The target was the YHS domain-containing protein from Tepidamorphus gemmatus.

Target sequence: MVKIVSSWGRRSLGAILLTLAMAFAPATAQPVVTDAVTGFAIFGYDPVAYFADGQPREGRDYEADWAGVTWRFANDGNRQAFLEAPTVYAPLFGGYCAVALARGYAAEGDPNFWIIYRNRLVLFHTEANRQLFTTDPDTFLAQAAQTSASIFRH

Starting minibinder sequence: QESEEEQLLEDLFLSAEEMKELAKKYKERMRAEVADGEDEEEVEEPIERYERNMERFMQQYAEEVAEAEAKRKAKQ

Modelled complex:
Amino acid sequence: MVKIVSSWGRRSLGAILLTLAMAFAPATAQPVVTDAVTGFAIFGYDPVAYFADGQPREGRDYEADWAGVTWRFANDGNRQAFLEAPTVYAPLFGGYCAVALARGYAAEGDPNFWIIYRNRLVLFHTEANRQLFTTDPDTFLAQAAQTSASIFRH
Amino acid sequence: QESEEEQLLEDLFLSAEEMKELAKKYKERMRAEVADGEDEEEVEEPIERYERNMERFMQQYAEEVAEAEAKRKAKQ
Repeated sequence: MVKIVSSWGRRSLGAILLTLAMAFAPATAQPVVTDAVTGFAIFGYDPVAYFADGQPREGRDYEADWAGVTWRFANDGNRQAFLEAPTVYAPLFGGYCAVALARGYAAEGDPNFWIIYRNRLVLFHTEANRQLFTTDPDTFLAQAAQTSASIFRH
Repeated sequence: QESEEEQLLEDLFLSAEEMKELAKKYKERMRAEVADGEDEEEVEEPIERYERNMERFMQQYAEEVAEAEAKRKAKQ
């Protein structure tokens, strides 16, 4: 009992489907900050450890793929916790600095500059940005959410 | 505009009830490892630490709400 209408989505309006750049545009998930060398999300730091241990911890050989990137975890328990609720443990804005986003641009969050705010993990590019955030967190988050939607095409 | 911002903010946050459910699931998972032959001592300390942090974050959340309300009133 599987009626697949996917052939419907392949209409040959496409006889005129020219070389549209949109055919290569990602459709597409929240970008996640990655280590440029390894490709690991948030530089290989364990997103669950911030909640479970109250501090950043580097991931080890416990891994999961989510949101198009590989995440690492300090232990298997944290990996399984993440798989159960990845959108909850993942940092807001894919780990981009909330203050930079509030200012209108994307900068990588550093896993050592962090806050748990309203039960969500937030990362920052610098300690100075983390401190600035604390002066008016809700305003920075509202501005960051607007920039994130604009830049990352949610 | 303010309603749109409030909706954006509420969609970002995790309620105290949701955090309690996460903590419950984390504990159940870690204790299931004891049933599978893991050392009980190796799972109880992480569980206790998780619970302490969750209590801290939930208290912090209440303070964050109060501070946000105060800032909103100060802007009026």

All structures, and the effect of every mutation, were predicted by computation rather than measured.

## Round 1: R49→N and R56→Q

The prediction for R49→N with R56→Q placed the variant far below the reference, at this point the starting design. On binder helix 3, R49 had formed a salt bridge with target D53, while R56 only grazed target G54. The variant could not be placed reliably on the target. Losing the charge pair was a plausible cause, though neither mutation was tested alone.

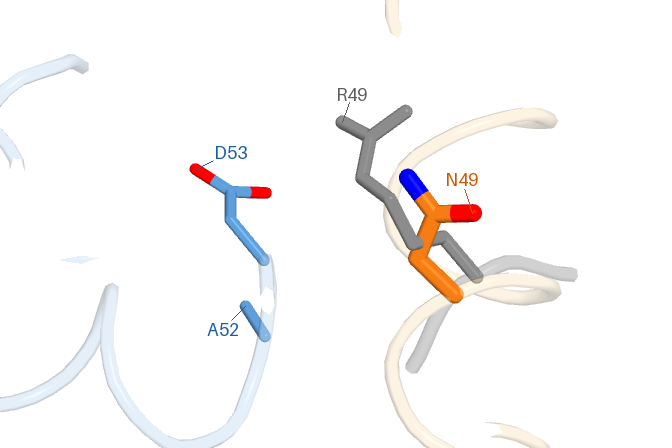
R49→N beside target A52 and D53, with the old side chain gray, the new one orange and target residues blue. Only one of the repeated predictions is pictured each time, with dashes for its possible hydrogen bonds; the text goes by what most predictions agree on, which may be fewer bonds.

## Round 2: L22→A and R29→Y

With L22→A and R29→Y, both on helix 2, the binder was predicted to bind better, and the pair was carried into a new reference. R29 had rested against target Q80 alone. Y29 also covered target A81 and E84 and hydrogen-bonded to E84, suggesting that a flat ring with a polar tip suited this helical surface. The smaller A22 kept target V88 but lost Y89. Elsewhere, binder Y26 reached target V48, and binder L14 lost its backbone hydrogen bond to target R118. The gain could not be assigned to either mutation alone.

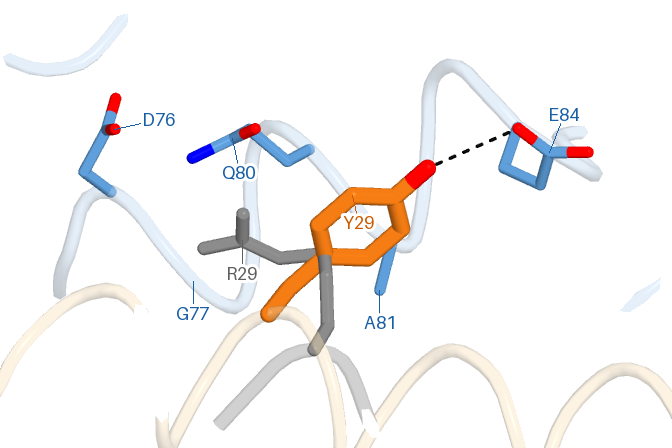
R29→Y with target D76, G77, Q80, A81 and E84.

## Round 3: L8→M and Y29→P

The L8→M, Y29→P form performed far worse than the reference in modelling and had no dependable binding position. L8, on helix 1, had touched target Q146. Proline removed the ring and hydroxyl that had engaged target Q80, A81 and E84. Lacking a backbone amide hydrogen, it probably also disturbed helix 2, making it the likelier culprit.

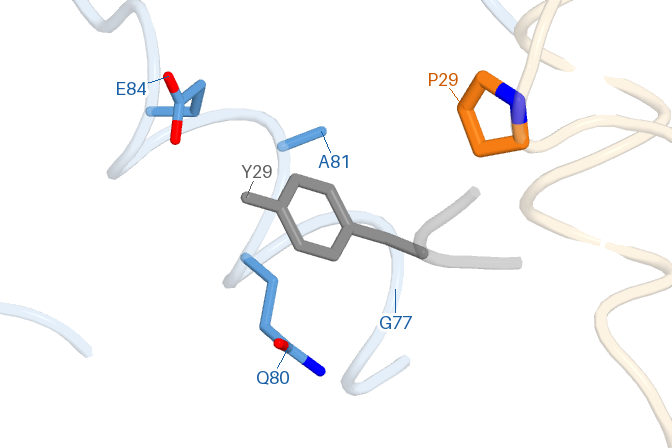
Y29→P laid onto the earlier design's pose, near target G77, Q80, A81 and E84.

## Round 4: L14→K and Y50→K

After L14→K and Y50→K, the complex was expected to form far less readily. L14, in the loop after helix 1, had lain against target V88 and R120. K14 instead hydrogen-bonded to target T87 and brought a positive charge close to R120, a probable repulsion. On helix 3, K50 gave up tyrosine's hydrogen bond to target Y89 and paired with target D53. Binder R49 lost that same partner, so the new salt bridge merely replaced an old one.

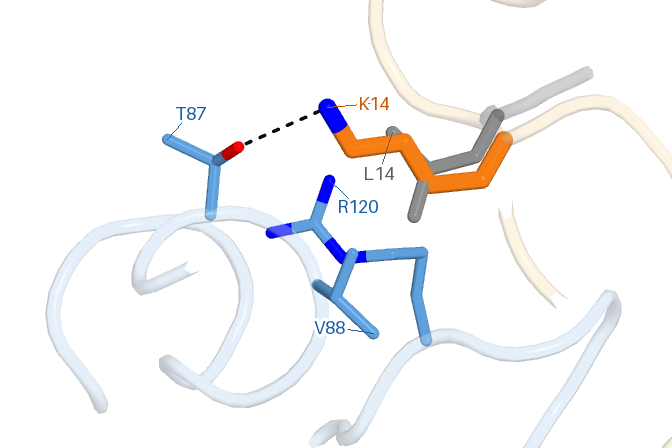
L14→K among target T87, V88 and R120.

## Round 5: E64→D and A68→V

With E64→D and A68→V on helix 3, predicted affinity trailed that of the reference. D64 still met target Y117 but, one carbon shorter, no longer hydrogen-bonded to the backbone of target R118. V68, although larger than alanine, only brushed target D138. Binder Q60, K71 and K75 also lost interactions, suggesting that this stretch of helix sat less snugly.

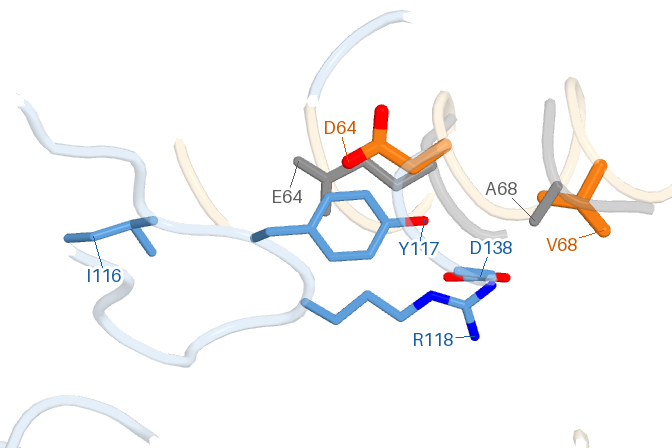
E64→D and A68→V with target I116, Y117, R118 and D138.

## Round 6: Y29→W and N53→H

For Y29→W with N53→H, the forecast was a large impairment, and no trustworthy complex emerged. Tryptophan lacked the hydroxyl that had bonded to target E84, and histidine put a ring where N53, on helix 3, had hydrogen-bonded to the backbone of target A52. Either bulkier side chain might have spoiled a closely fitted polar contact.

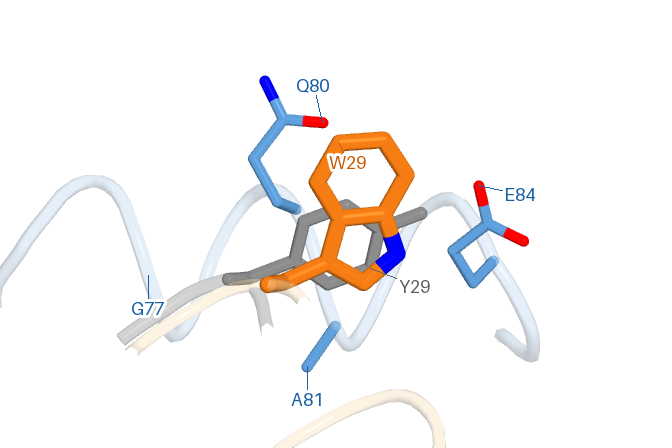
Y29→W beside target G77, Q80, A81 and E84.

## Round 7: K25→N and M30→L

Modelling placed K25→N with M30→L, both on helix 2, below the reference. N25 still touched target E84 but offered it no opposite charge. M30 had rested on target G77, which the shorter, branched leucine hardly reached. Both positions may have benefited from long, flexible side chains.

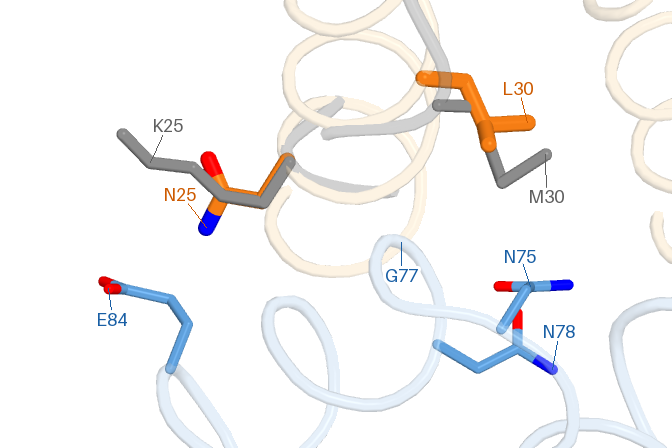
M30→L and K25→N with target N75, G77, N78 and E84.

## Round 8: E5→D and E33→S

Given E5→D and E33→S, the binder was predicted to bind about equally well, and the reference stayed. On helix 1, D5 preserved the contact with target A142. On helix 2, S33 dropped glutamate's hydrogen bonding to the backbone of target D76 and G77, which apparently contributed little.

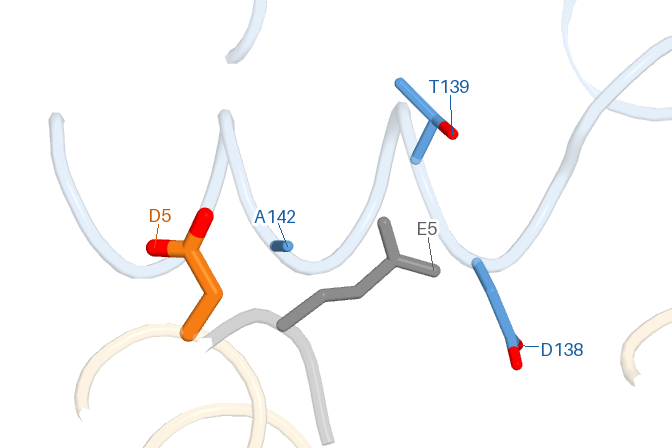
E5→D near target D138, T139 and A142.

## Round 9: L14→T and V65→A

The L14→T, V65→A form performed far better than the reference in prediction and replaced it. Where leucine had leaned on target V88 and R120, T14 settled against target N119. Its backbone hydrogen-bonded to N119 and to the backbone of target R118, as L14's had in the starting design. The small, β-branched threonine may have favored an extended loop shape that supported this pairing. Binder position 65, on helix 3, only skimmed target R118 before and after, so T14 was the likelier contributor, though it was not isolated.

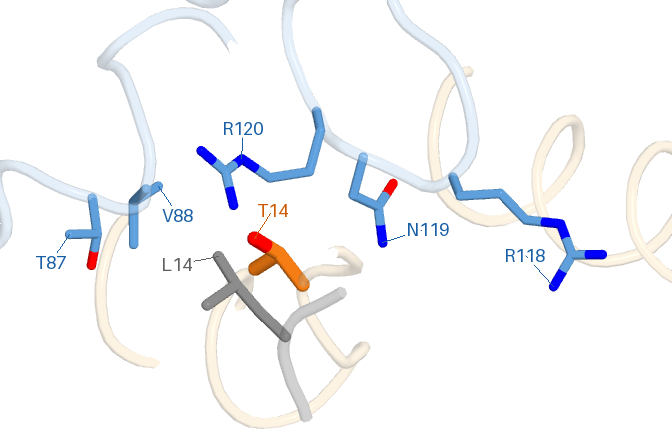
L14→T with target T87, V88, R118, N119 and R120.

## Round 10: A16→E and A65→E

Following A16→E and A65→E, the complex was expected to form about as readily, and neither was kept. Position 16, on helix 2, remained at the fringe of target N119. E65 gained contact with target R118 but formed no salt bridge. Both sites seemed peripheral enough to accept a charge.

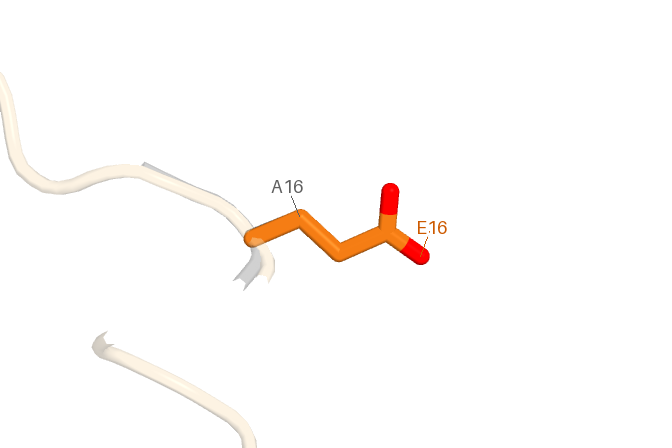
A16→E, with no target residue close enough to be drawn.

## Round 11: F13→Q and M19→N

F13→Q with M19→N gave a computed affinity far behind that of the reference. The loop residue F13 had nestled among target Y117, R118 and L141, whereas Q13 found no lasting partner. On helix 2, N19 hydrogen-bonded to the backbone of target N119 but lost methionine's contact with target F51. The binder shifted, and its L9 left target D138, L141 and A142. Polar amides appeared to be poor substitutes at one or both hydrophobic sites.

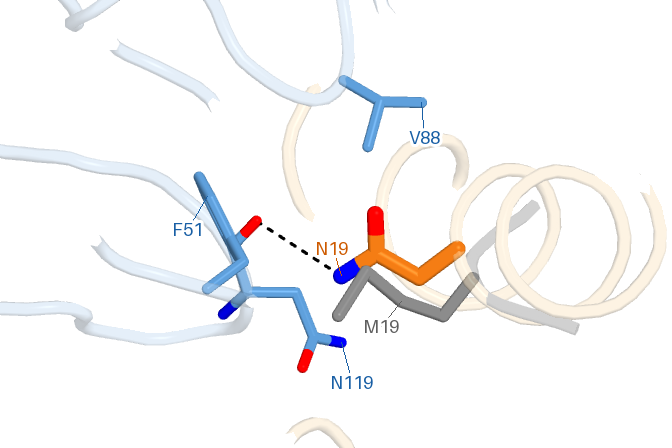
M19→N beside target F51, V88 and N119.

## Round 12: Q7→K and Y26→E

Q7→K with Y26→E came out as a probable large impairment. Position 7, on helix 1, had no stable target contact in either form. Y26, on helix 2, had covered target V48 and A52, while E26 touched only target A81. Trading a ring for a carboxylate on this nonpolar patch was the likely cost. A new salt bridge between binder K25 and target E84 did not compensate, and the end of helix 3 lost contacts.

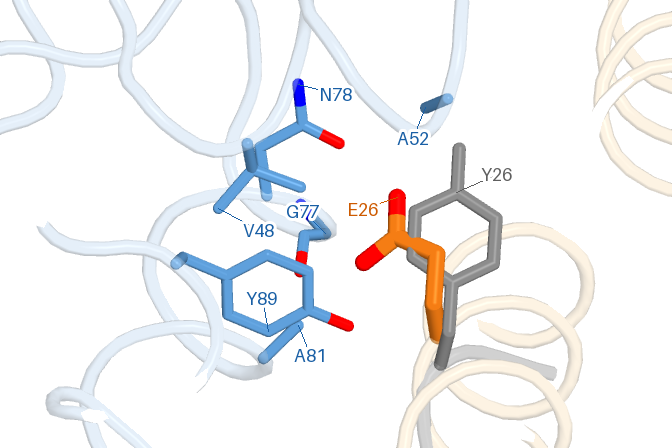
Y26→E with target V48, A52, N78 and A81.

## Round 13: E5→D and L12→K

The computed result for E5→D with L12→K, both on helix 1, fell below the reference. D5 picked up target A142 and had been tolerated in round 8, which cast suspicion on K12. Lysine retained leucine's contacts with target L92 and F93 and its backbone hydrogen bond to target R120, so the local contacts did not explain the decline. A charge beside those hydrophobic residues may have been unfavorable. Contacts also rearranged near target D136, whose salt bridge passed from binder K75 to K71.

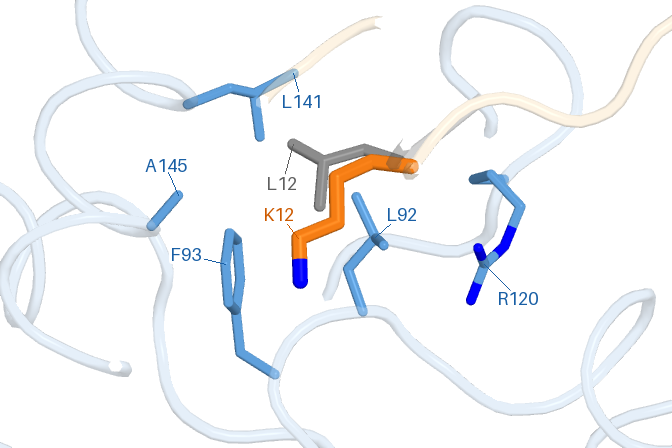
L12→K among target L92, F93, R120, L141 and A145.

## Round 14: Y26→W and P46→A

Once Y26→W and P46→A were made, the binder was predicted to bind better, and both entered the reference. W26 kept target A52, exchanged V48 for A81 and hydrogen-bonded to target N78, consistent with indole offering a broad face and a hydrogen-bond donor. Its helix 2 neighbors M19, A22 and M30 gained target V88, Y89 and N75, respectively. A46 scarcely reached target A52, but removing proline may have steadied helix 3, so either mutation could have helped.

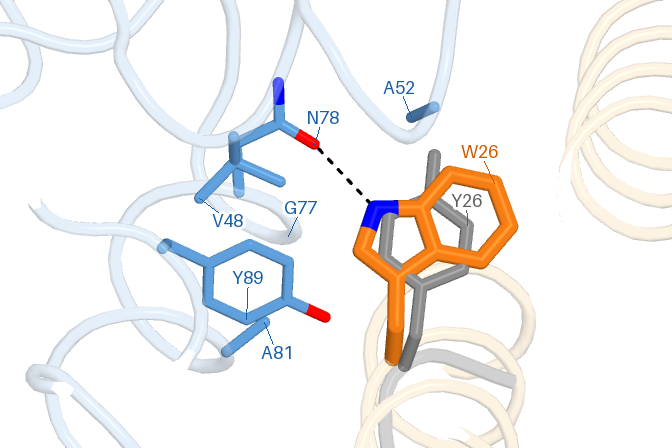
Y26→W with target V48, A52, N78 and A81.

## Round 15: F13→A and S15→M

The F13→A, S15→M form fared far worse than the reference in modelling. Within the binder loop, A13 lost the ring's contacts with target Y117, R118 and L141, while M15 gained target V88 and R120. As in round 11, binder L9 came away from target D138, L141 and A142. The repetition suggested that F13 also held helix 1 in place.

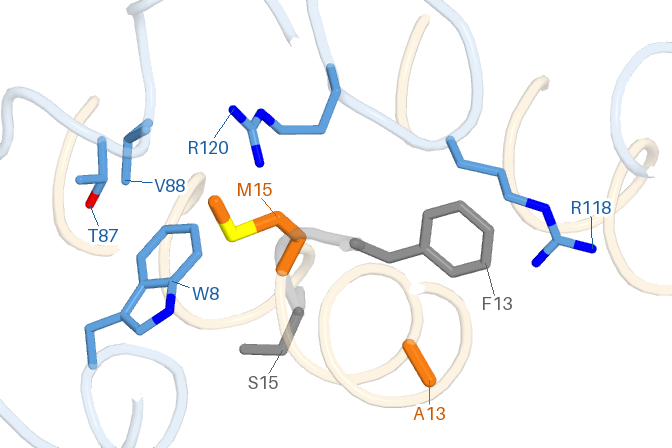
F13→A and S15→M, with the old binder laid onto the new pose, near target W8, T87, V88, R118 and R120.

## Round 16: L12→M and K75→R

With L12→M and K75→R, the complex was predicted to form about as readily, leaving the reference unchanged. M12 kept target L92 and F93 and added L141. At the end of helix 3, R75 reproduced lysine's salt bridge to target D136 and hydrogen bond to T139. Conserved chemistry at both sites probably explained the tie.

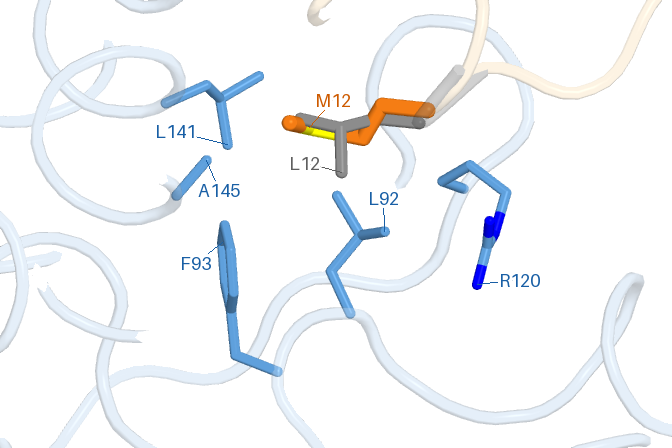
L12→M among target L92, F93, R120, L141 and A145.

## Round 17: E21→K and K75→R

For E21→K with K75→R, modelled affinity roughly equalled that of the reference, and neither was adopted. Position 21, on helix 2, made no persistent target contact with either charge. R75 kept the salt bridge to target D136 but this time lacked the hydrogen bond to T139, at no evident cost.

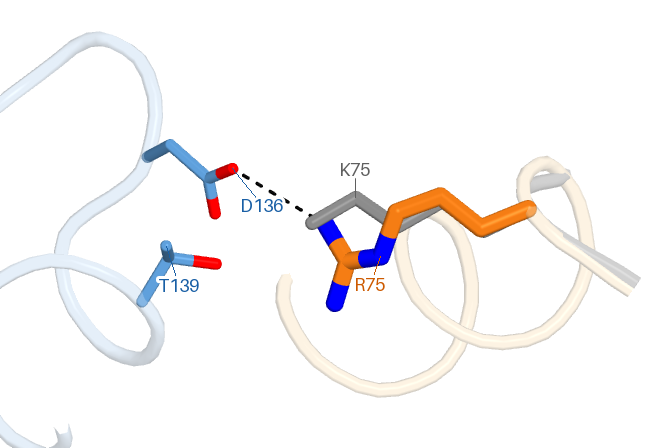
K75→R, with the old binder laid onto the new pose, beside target D136 and T139.

## Round 18: W26→E and E64→T

W26→E with E64→T amounted to a severe predicted impairment, with no reliable placement on the target. Glutamate removed the ring that had engaged target A52, N78 and A81, echoing round 12. Threonine was probably too short to reach the backbone of target R118, as aspartate had been in round 5. The two effects could not be separated.

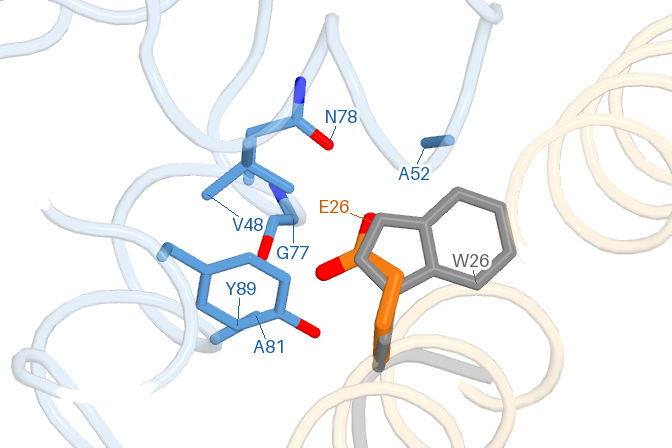
W26→E laid onto the earlier design's pose, near target V48, A52, N78 and A81.

## The final design and the target's preferences

The best design was the reference from round 14, carrying L14→T, L22→A, Y26→W, R29→Y, P46→A and V65→A. It was predicted to bind far better than the start, with a confidently modelled interface.

Final sequence: QESEEEQLLEDLFTSAEEMKEAAKKWKEYMRAEVADGEDEEEVEEAIERYERNMERFMQQYAEEAAEAEAKRKAKQ

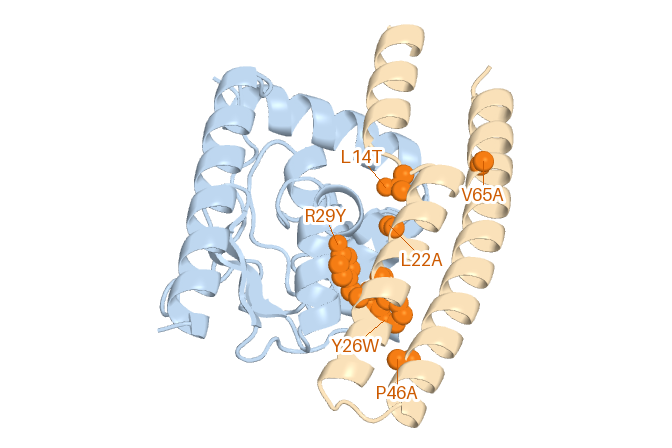
The whole final complex, with the target pale blue, the binder pale orange and side chains that differ from the start as orange spheres.

Because mutations came in pairs, preferences at single positions remained inferences. In and beside the binder loop, the predictions favored leucine or methionine at 12 against target L92 and F93, phenylalanine at 13 against target Y117, R118 and L141, and threonine at 14, with its backbone bonded to target R118 and N119.

On helix 2, they favored hydrophobic M19 on target F51, a large aromatic at 26 over target A52, and tyrosine at 29 bonded to target E84, accompanied by small A22 and the long side chains of K25 and M30. On helix 3, they favored keeping positive R49 for target D53, Y50 for target Y89, and N53 and full-length E64 for hydrogen bonds to the target backbone. Lysine and arginine served alike at 75, and binder positions 5, 16, 21, 33 and 65 tolerated the changes tried.

The predictions disfavored charges at binder positions 12, 14 and 26, proline within helix 2, and shorter side chains at 49 and 64. Every variant that lost the aromatic ring at 13 or 26 was predicted to bind far worse, whatever contacts it gained elsewhere.